# Side-chain changes at an antibody interface with a bacterial nucleoid-associated protein

Target, a bacterial nucleoid-associated protein: MSILDQGKMLLKAKQMQKELKNIEVEAQSGDGSITVVVNGEMHLKELTLDESFLKPENKRQLEKNIQQTISEAMSRAQAITAEKTREIMKGMNLNIPGL

Starting antibody Fv: VH: QVQLVQSGAEVKKPGSSVKVSCKASGYQLTSDFLHWVRQAPGQGLEWIGYIYPKSKLWEYNQKFKDKATITADESTNTAYMELSSLRSEDTAVYYCARVDGVSYYWGQGTLVTVSS VL: DIQMTQSPSTLSASVGDRVTITCSASSSILFVHWYQQKPGKAPKLLIYTTDILASGVPARFSGSGSGTEFTLTISSLQPDDFATYYCHQIFGGPGTFGQGTKVEVK

Here is the predicted structure of the unmutated complex.
Amino acid sequence: MSILDQGKMLLKAKQMQKELKNIEVEAQSGDGSITVVVNGEMHLKELTLDESFLKPENKRQLEKNIQQTISEAMSRAQAITAEKTREIMKGMNLNIPGL
Amino acid sequence: QVQLVQSGAEVKKPGSSVKVSCKASGYQLTSDFLHWVRQAPGQGLEWIGYIYPKSKLWEYNQKFKDKATITADESTNTAYMELSSLRSEDTAVYYCARVDGVSYYWGQGTLVTVSS
Amino acid sequence: DIQMTQSPSTLSASVGDRVTITCSASSSILFVHWYQQKPGKAPKLLIYTTDILASGVPARFSGSGSGTEFTLTISSLQPDDFATYYCHQIFGGPGTFGQGTKVEVK
Repeated sequence: MSILDQGKMLLKAKQMQKELKNIEVEAQSGDGSITVVVNGEMHLKELTLDESFLKPENKRQLEKNIQQTISEAMSRAQAITAEKTREIMKGMNLNIPGL
Repeated sequence: QVQLVQSGAEVKKPGSSVKVSCKASGYQLTSDFLHWVRQAPGQGLEWIGYIYPKSKLWEYNQKFKDKATITADESTNTAYMELSSLRSEDTAVYYCARVDGVSYYWGQGTLVTVSS
Repeated sequence: DIQMTQSPSTLSASVGDRVTITCSASSSILFVHWYQQKPGKAPKLLIYTTDILASGVPARFSGSGSGTEFTLTISSLQPDDFATYYCHQIFGGPGTFGQGTKVEVK
């Protein structure tokens, strides 16, 4: 692979990493009360609650479910982004330590 | 060498389910992305989804998220795809494929025929 | 979802011909991959990210394009090149393939 080809591959890898910031990852609580969407930058894009759970007696459970669902979505988004970045680098024969 | 060997052809009735297997040899299934793709007779290719068992990652094409379930069994080095609520339009050859950088290793395909 | 449309659907050519296949996306995408498929066989990756040849692919194959328009070119068609060719995108949402272009003997 020529030095020019390596430069093209690096630019493509950067473009792909930038696109990964826009992926959206959905997570849902076990009881279905909470749906969360985060992107590859770990920005919360959507939080949806099932109306049937909007009652005072559900307050603590909803708060717990929201926190857990957001944590799961962010952890999954981080893992997907990391592994897709690694596969991009592997496919382009780029050896970048620490990634 | 790296091989992906799929289970044999299936004939199914509408409304039933099918589970297609994809046994890997020559590498550890858990170490790379494994994709599923289908091809209806005389038609093009449709991506279904992938699993990455090492990190417990998965994504599905939205069209298939309620149709297909992709799993892996590390102890047998085998991936599975289950299709539910089969319809005649689900008749296709189903492929598993491993992506290793720019190298693709495809299974031989499994014909699933859905007819009454 | 991004739709990928290939042109032509069928192409008749002779050994030695220059063959050009186009792939159009319904909205702008970063890259396409190109696959070759022969009857009864699984697809084979030819070109990665628009213009990088996959391992073992002959230099007569090349790819180009950007935005919504991408091309696969075979500079001098060989007997082994009669097959169906697919473009594929994976960074414009869920992965989608073109409908295929069959290259057949004239």

The starting site spans two helical stretches of the target. The heavy chain meets Arg76 through Gly91, including the charged Glu83, Lys84, Glu87 and Lys90, while the light chain covers Met9, Lys12, Gln15, Met16, Glu19 and Ile88. Numbering is sequential along each chain, and residues given without a chain name belong to the target. All structures, and all verdicts on binding, are computed rather than measured.

## Heavy-chain loops and the charged helix

Heavy-chain D32L/Y50F replaces an aspartate that pairs with Lys90 near Glu87, and a tyrosine resting against Lys84. Of the running best and this variant, the better predicted binder is the running best. No reliable pose emerges. Leucine may be a poor neighbour for these charges, although the lost tyrosine hydroxyl could also matter.

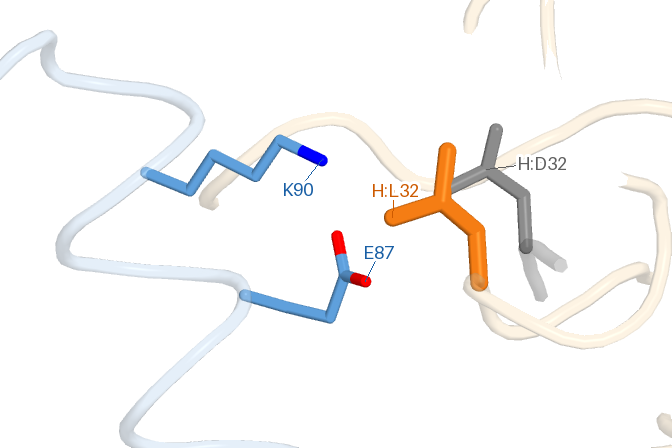
Heavy-chain D32L, with the old side chain in gray, the new one in orange, and target Glu87 and Lys90 in blue. These views use one predicted model apiece and draw its polar contacts as dashes; some don't hold up in repeat predictions, and the text doesn't count them.

Heavy-chain D32N/V102F alters the same aspartate and a valine touching Gly91. It leaves the modelled hold on the target tighter, and both changes are kept. The asparagine only grazes Lys90, while the phenylalanine reaches Met16, Gly91 and Met92. A ring bridging both stretches of the target plausibly helps, as might reduced repulsion from Glu87.

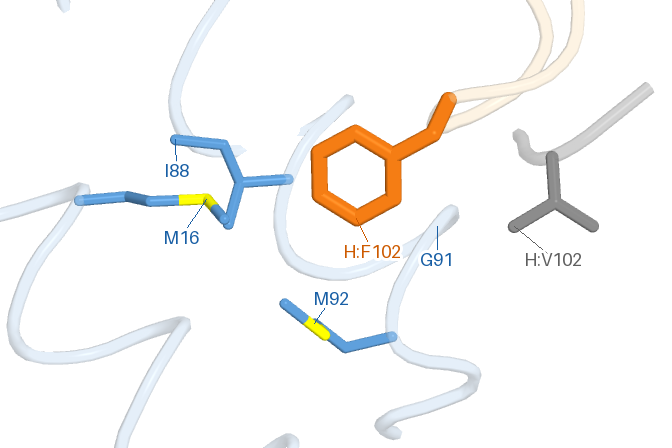
Heavy-chain V102F with target Met16, Ile88, Gly91 and Met92.

Heavy-chain D100P with light-chain Y48Q replaces another aspartate paired with Lys90 near Glu87, and a framework tyrosine lying on Met9. This variant is predicted to underperform the running best. Its placement is uncertain, but proline cannot form the salt bridge, and glutamine offers methionine less nonpolar surface.

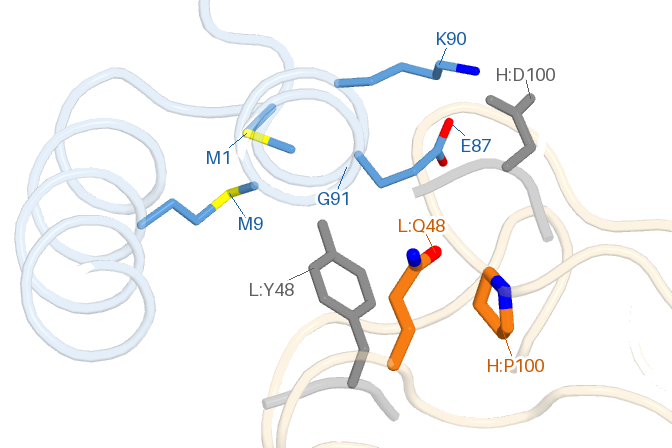
Heavy-chain D100P and light-chain Y48Q, overlaid on the earlier pose, with target Met9, Glu87 and Lys90.

Heavy-chain Y50W/Y52R changes two tyrosines, the first now just brushing Ile80, the second packed against and hydrogen-bonded to Glu83. The resulting sequence is computed to bind far more loosely, and has no dependable pose. Arginine might seem suited to Glu83, but it sacrifices the ring and may be repelled by Arg86; tryptophan may also be too bulky.

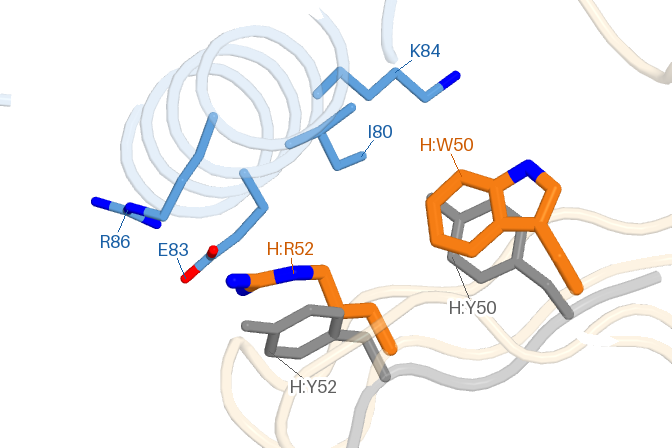
Heavy-chain Y50W/Y52R, overlaid on the earlier pose, with target Ile80, Glu83, Lys84 and Arg86.

Heavy-chain D100E with light-chain A54L lengthens the acid paired with Lys90 and enlarges an alanine that has no consistent contact. Relative to the running best, the variant is predicted to bind better, and it is carried forward. The glutamate lies against Leu94 without the salt bridge, and the leucine skims Asn95. Heavy-chain Phe102 trades Gly91 for Lys84 and Glu87, adding a backbone hydrogen bond to the latter, so the gain may come from a reseated loop.

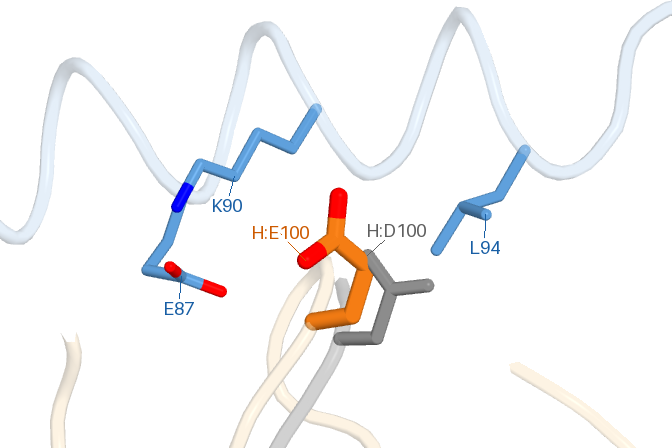
Heavy-chain D100E with target Glu87, Lys90 and Leu94.

## CDR-L3 and the neighbouring loops

Heavy-chain G101E comes with light-chain L54I/F91Y. The glycine backbone hydrogen-bonds to Glu87, the leucine skims Asn95, and the phenylalanine covers Met16, Glu19 and Leu20. Per the model, binding moves sharply downward from the running best. No pose is trustworthy, but an acid beside Glu87, in place of a flexible glycine, is a reasonable suspect.

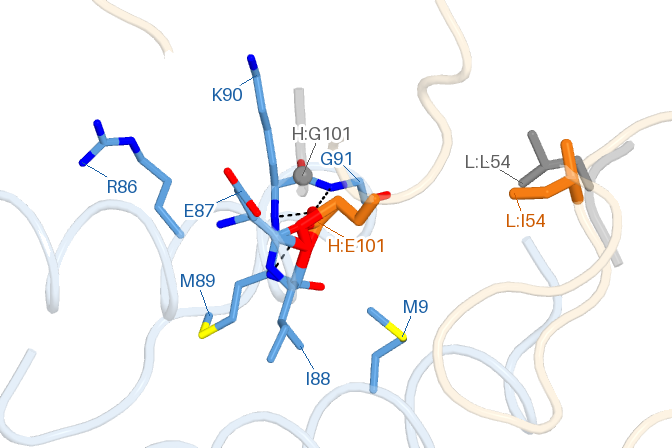
Heavy-chain G101E and light-chain L54I with target Met9 and Arg86 through Gly91.

Heavy-chain F33P/K54Y with light-chain G92Y replaces a phenylalanine on Glu83 and Glu87, and a lysine and glycine lacking stable contacts. Between this variant and the running best, the prediction favors the variant, so all three changes stay. The proline touches Glu83, heavy-chain Tyr54 meets Arg86, and light-chain Tyr92 both packs against and hydrogen-bonds to Glu19. Heavy-chain Glu100 now pairs with Lys90. These gains apparently outweigh the heavy-chain hydrogen bonds lost at Glu83 and Lys90.

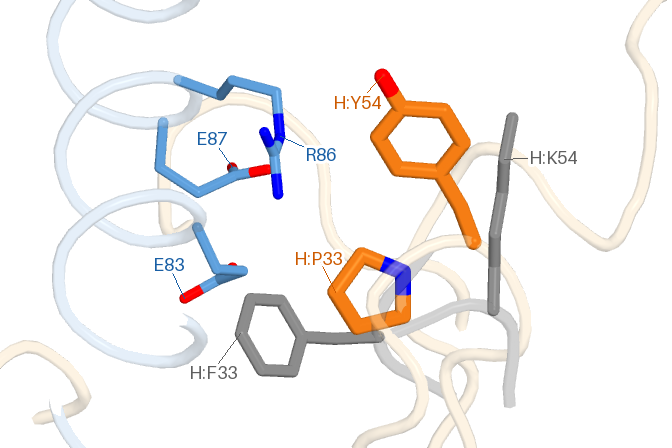
Heavy-chain F33P/K54Y with target Glu83, Arg86 and Glu87.

Heavy-chain V99A with light-chain F91Y trims a valine in marginal contact with Glu87 and adds a hydroxyl to the ring on Met16, Glu19, Leu20 and Ile23. This binder is expected to fall short of the running best. The tyrosine hydrogen-bonds to the Met16 backbone and exchanges packing on Leu20 for Lys84, while the alanine remains marginal. Heavy-chain Leu57 and Glu100 lose packing on Arg76 and Lys90, respectively, perhaps because the smaller residue supports the heavy-chain loops less well.

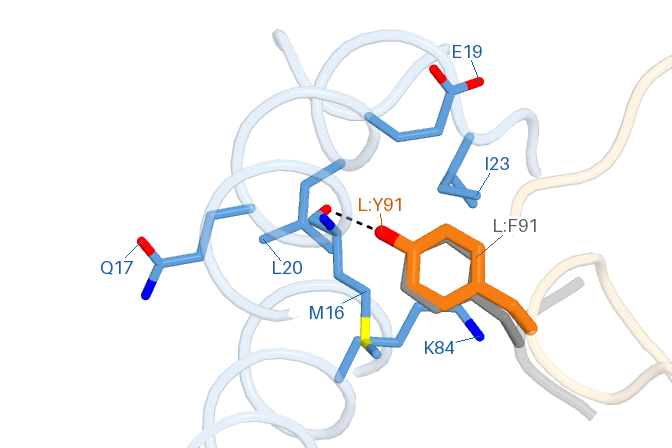
Light-chain F91Y with target Met16, Glu19, Leu20, Ile23 and Lys84.

Heavy-chain F102Q with light-chain S55D replaces the ring lodged among Met16, Lys84, Glu87 and Ile88, and a serine touching Gly98. This sequence binds far more loosely in the model and cannot be placed reliably. Glutamine probably fills that central space poorly, though the added charge may contribute.

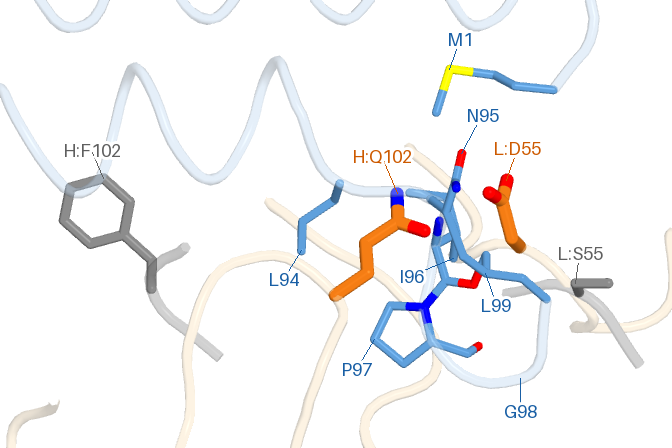
Heavy-chain F102Q and light-chain S55D, overlaid on the earlier pose, with target Leu94 through Leu99.

Light-chain S55N/F91Y revisits the serine on Gly98 and the phenylalanine on Met16, Glu19, Leu20 and Ile23. By prediction, the pair probably binds better than the running best, and it is retained. The asparagine forms a backbone-to-backbone hydrogen bond with Gly98, and the tyrosine again bonds to the Met16 backbone. Because the same tyrosine contacts accompany a loss alongside heavy-chain V99A, the partner change seems to decide the outcome; the tyrosine's own contribution is unresolved.

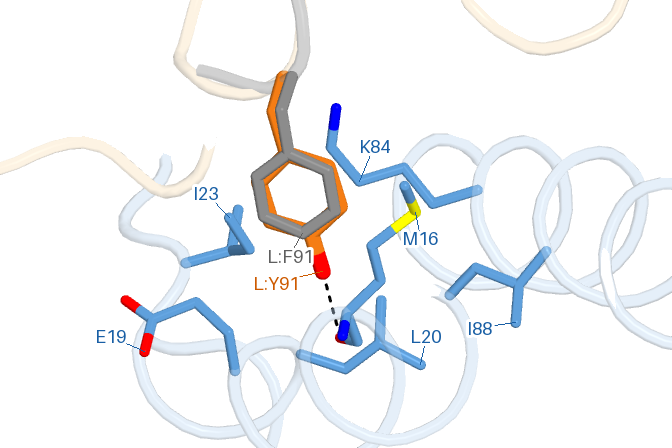
Light-chain F91Y with target Met16, Glu19, Ile23, Lys84 and Ile88.

## The surface around target Lys12, Met16 and Glu19

Light-chain Y48F/D51E/Y91P alters the tyrosine on Met9, Ile96 and Leu99, the aspartate paired with Lys12, and the tyrosine spanning Met16, Glu19, Ile23 and Lys84. Computed binding moves steeply downward from the running best, with no credible pose. Proline is the likeliest cause, since it removes the ring and constrains the backbone, but the two conservative changes cannot be cleared.

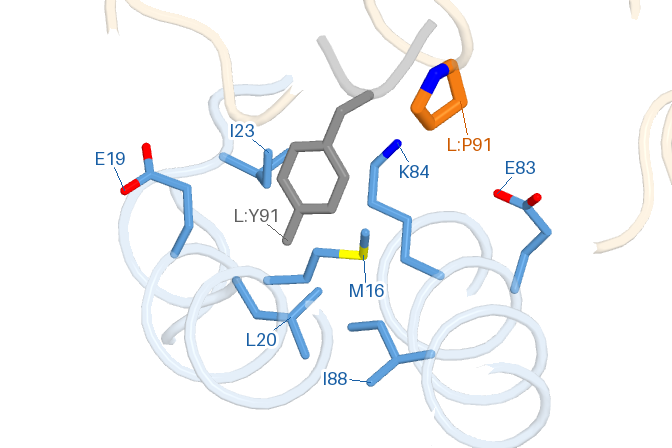
Light-chain Y91P, overlaid on the earlier pose, with target Met16, Glu19, Ile23 and Lys84.

Light-chain L30D/Y91L replaces a leucine on Met16 and Glu19, and the same spanning tyrosine. Of the two designs, the running best is by far the better predicted binder. The variant's contacts are uncertain, but aspartate could repel Glu19, and leucine lacks the tyrosine's reach and hydroxyl.

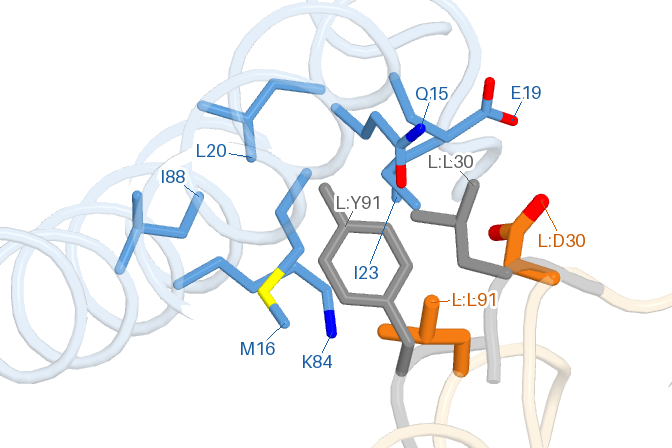
Light-chain L30D/Y91L, overlaid on the earlier pose, with target Gln15, Met16, Glu19 and Lys84.

Light-chain F31D/L54F/Y91R changes a phenylalanine on Met16, a leucine now on Gly98 and Leu99, and again the spanning tyrosine. It leaves the predicted hold much looser than that of the running best, and the pose unsettled. Two charges around the nonpolar Met16 side chain would presumably be costly to bury.

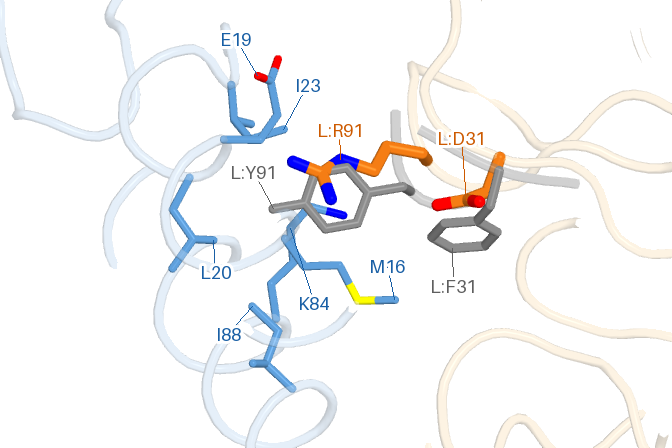
Light-chain F31D/Y91R, overlaid on the earlier pose, with target Met16, Glu19, Lys84 and Ile88.

Light-chain L30D/F31Y alters the leucine and phenylalanine that share Met16, the leucine also touching Glu19. The variant is modelled to underperform the running best by a wide margin and yields no convincing pose. Both variants carrying this aspartate fare badly, consistent with repulsion from Glu19, although neither tests it alone.

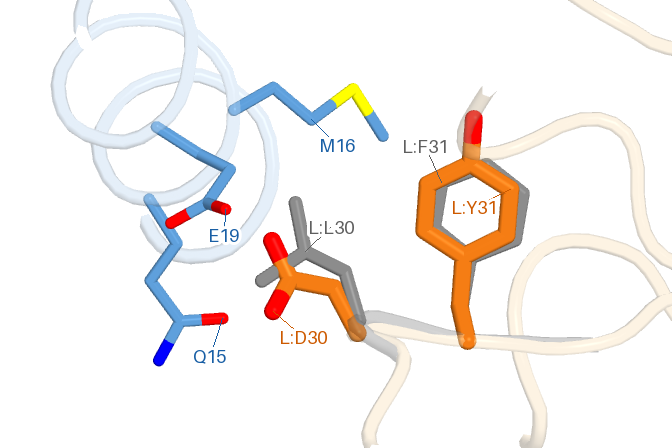
Light-chain L30D/F31Y, overlaid on the earlier pose, with target Gln15, Met16 and Glu19.

Heavy-chain F102L with light-chain D51Y/Y92R replaces the central ring by Met16 and Ile88, the acid paired with Lys12, and the tyrosine on Glu19 and Ile23. This sequence is predicted to bind far more loosely than the running best. Without a reliable pose the cause stays open, but losing two aromatic contacts and a salt bridge probably outweighs any pairing of arginine with Glu19.

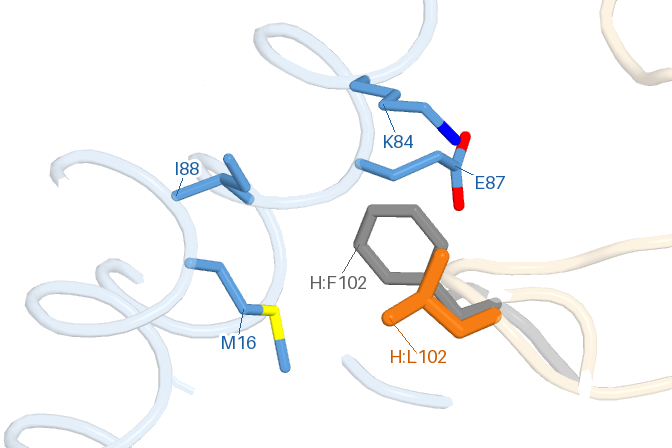
Heavy-chain F102L, overlaid on the earlier pose, with target Met16, Lys84, Glu87 and Ile88.

## The whole interface

The best design carries heavy-chain D32N/F33P/K54Y/D100E/V102F and light-chain A54L/S55N/F91Y/G92Y. It is predicted to bind far better than the start, through a confidently modelled interface.

Its sequence: VH: QVQLVQSGAEVKKPGSSVKVSCKASGYQLTSNPLHWVRQAPGQGLEWIGYIYPYSKLWEYNQKFKDKATITADESTNTAYMELSSLRSEDTAVYYCARVEGFSYYWGQGTLVTVSS VL: DIQMTQSPSTLSASVGDRVTITCSASSSILFVHWYQQKPGKAPKLLIYTTDILLNGVPARFSGSGSGTEFTLTISSLQPDDFATYYCHQIYYGPGTFGQGTKVEVK

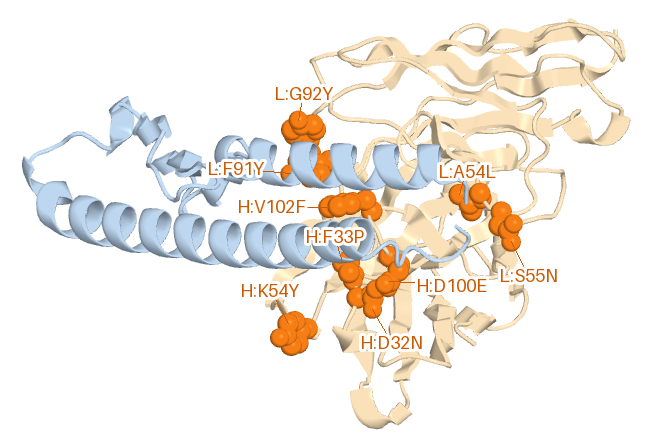
The final complex, with the target pale blue, the binder pale orange, and side chains that differ from the start as orange spheres.

The predictions favor aromatic and nonpolar cover around Met16: heavy-chain Phe102 and a ring at light-chain position 91 bridge the two helical stretches, flanked by light-chain Leu30 and Phe31. Nearby, light-chain Tyr92 supplies a ring and a hydrogen bond for Glu19, and heavy-chain Tyr52 lies on Glu83.

Around this core, the favored design pairs acids with target bases: light-chain Asp51 with Lys12, heavy-chain Glu59 with Arg76, and heavy-chain Glu100 with Lys90. It meets the target's C-terminal loop with packing from light-chain Tyr48 and Leu54 and a backbone hydrogen bond from light-chain Asn55.

The predictions disfavor variants that remove the central rings, put acids at light-chain positions 30 and 31 or heavy-chain position 101, or put proline at heavy-chain position 100 or light-chain position 91. Since every variant combines changes, each single-position preference remains an inference.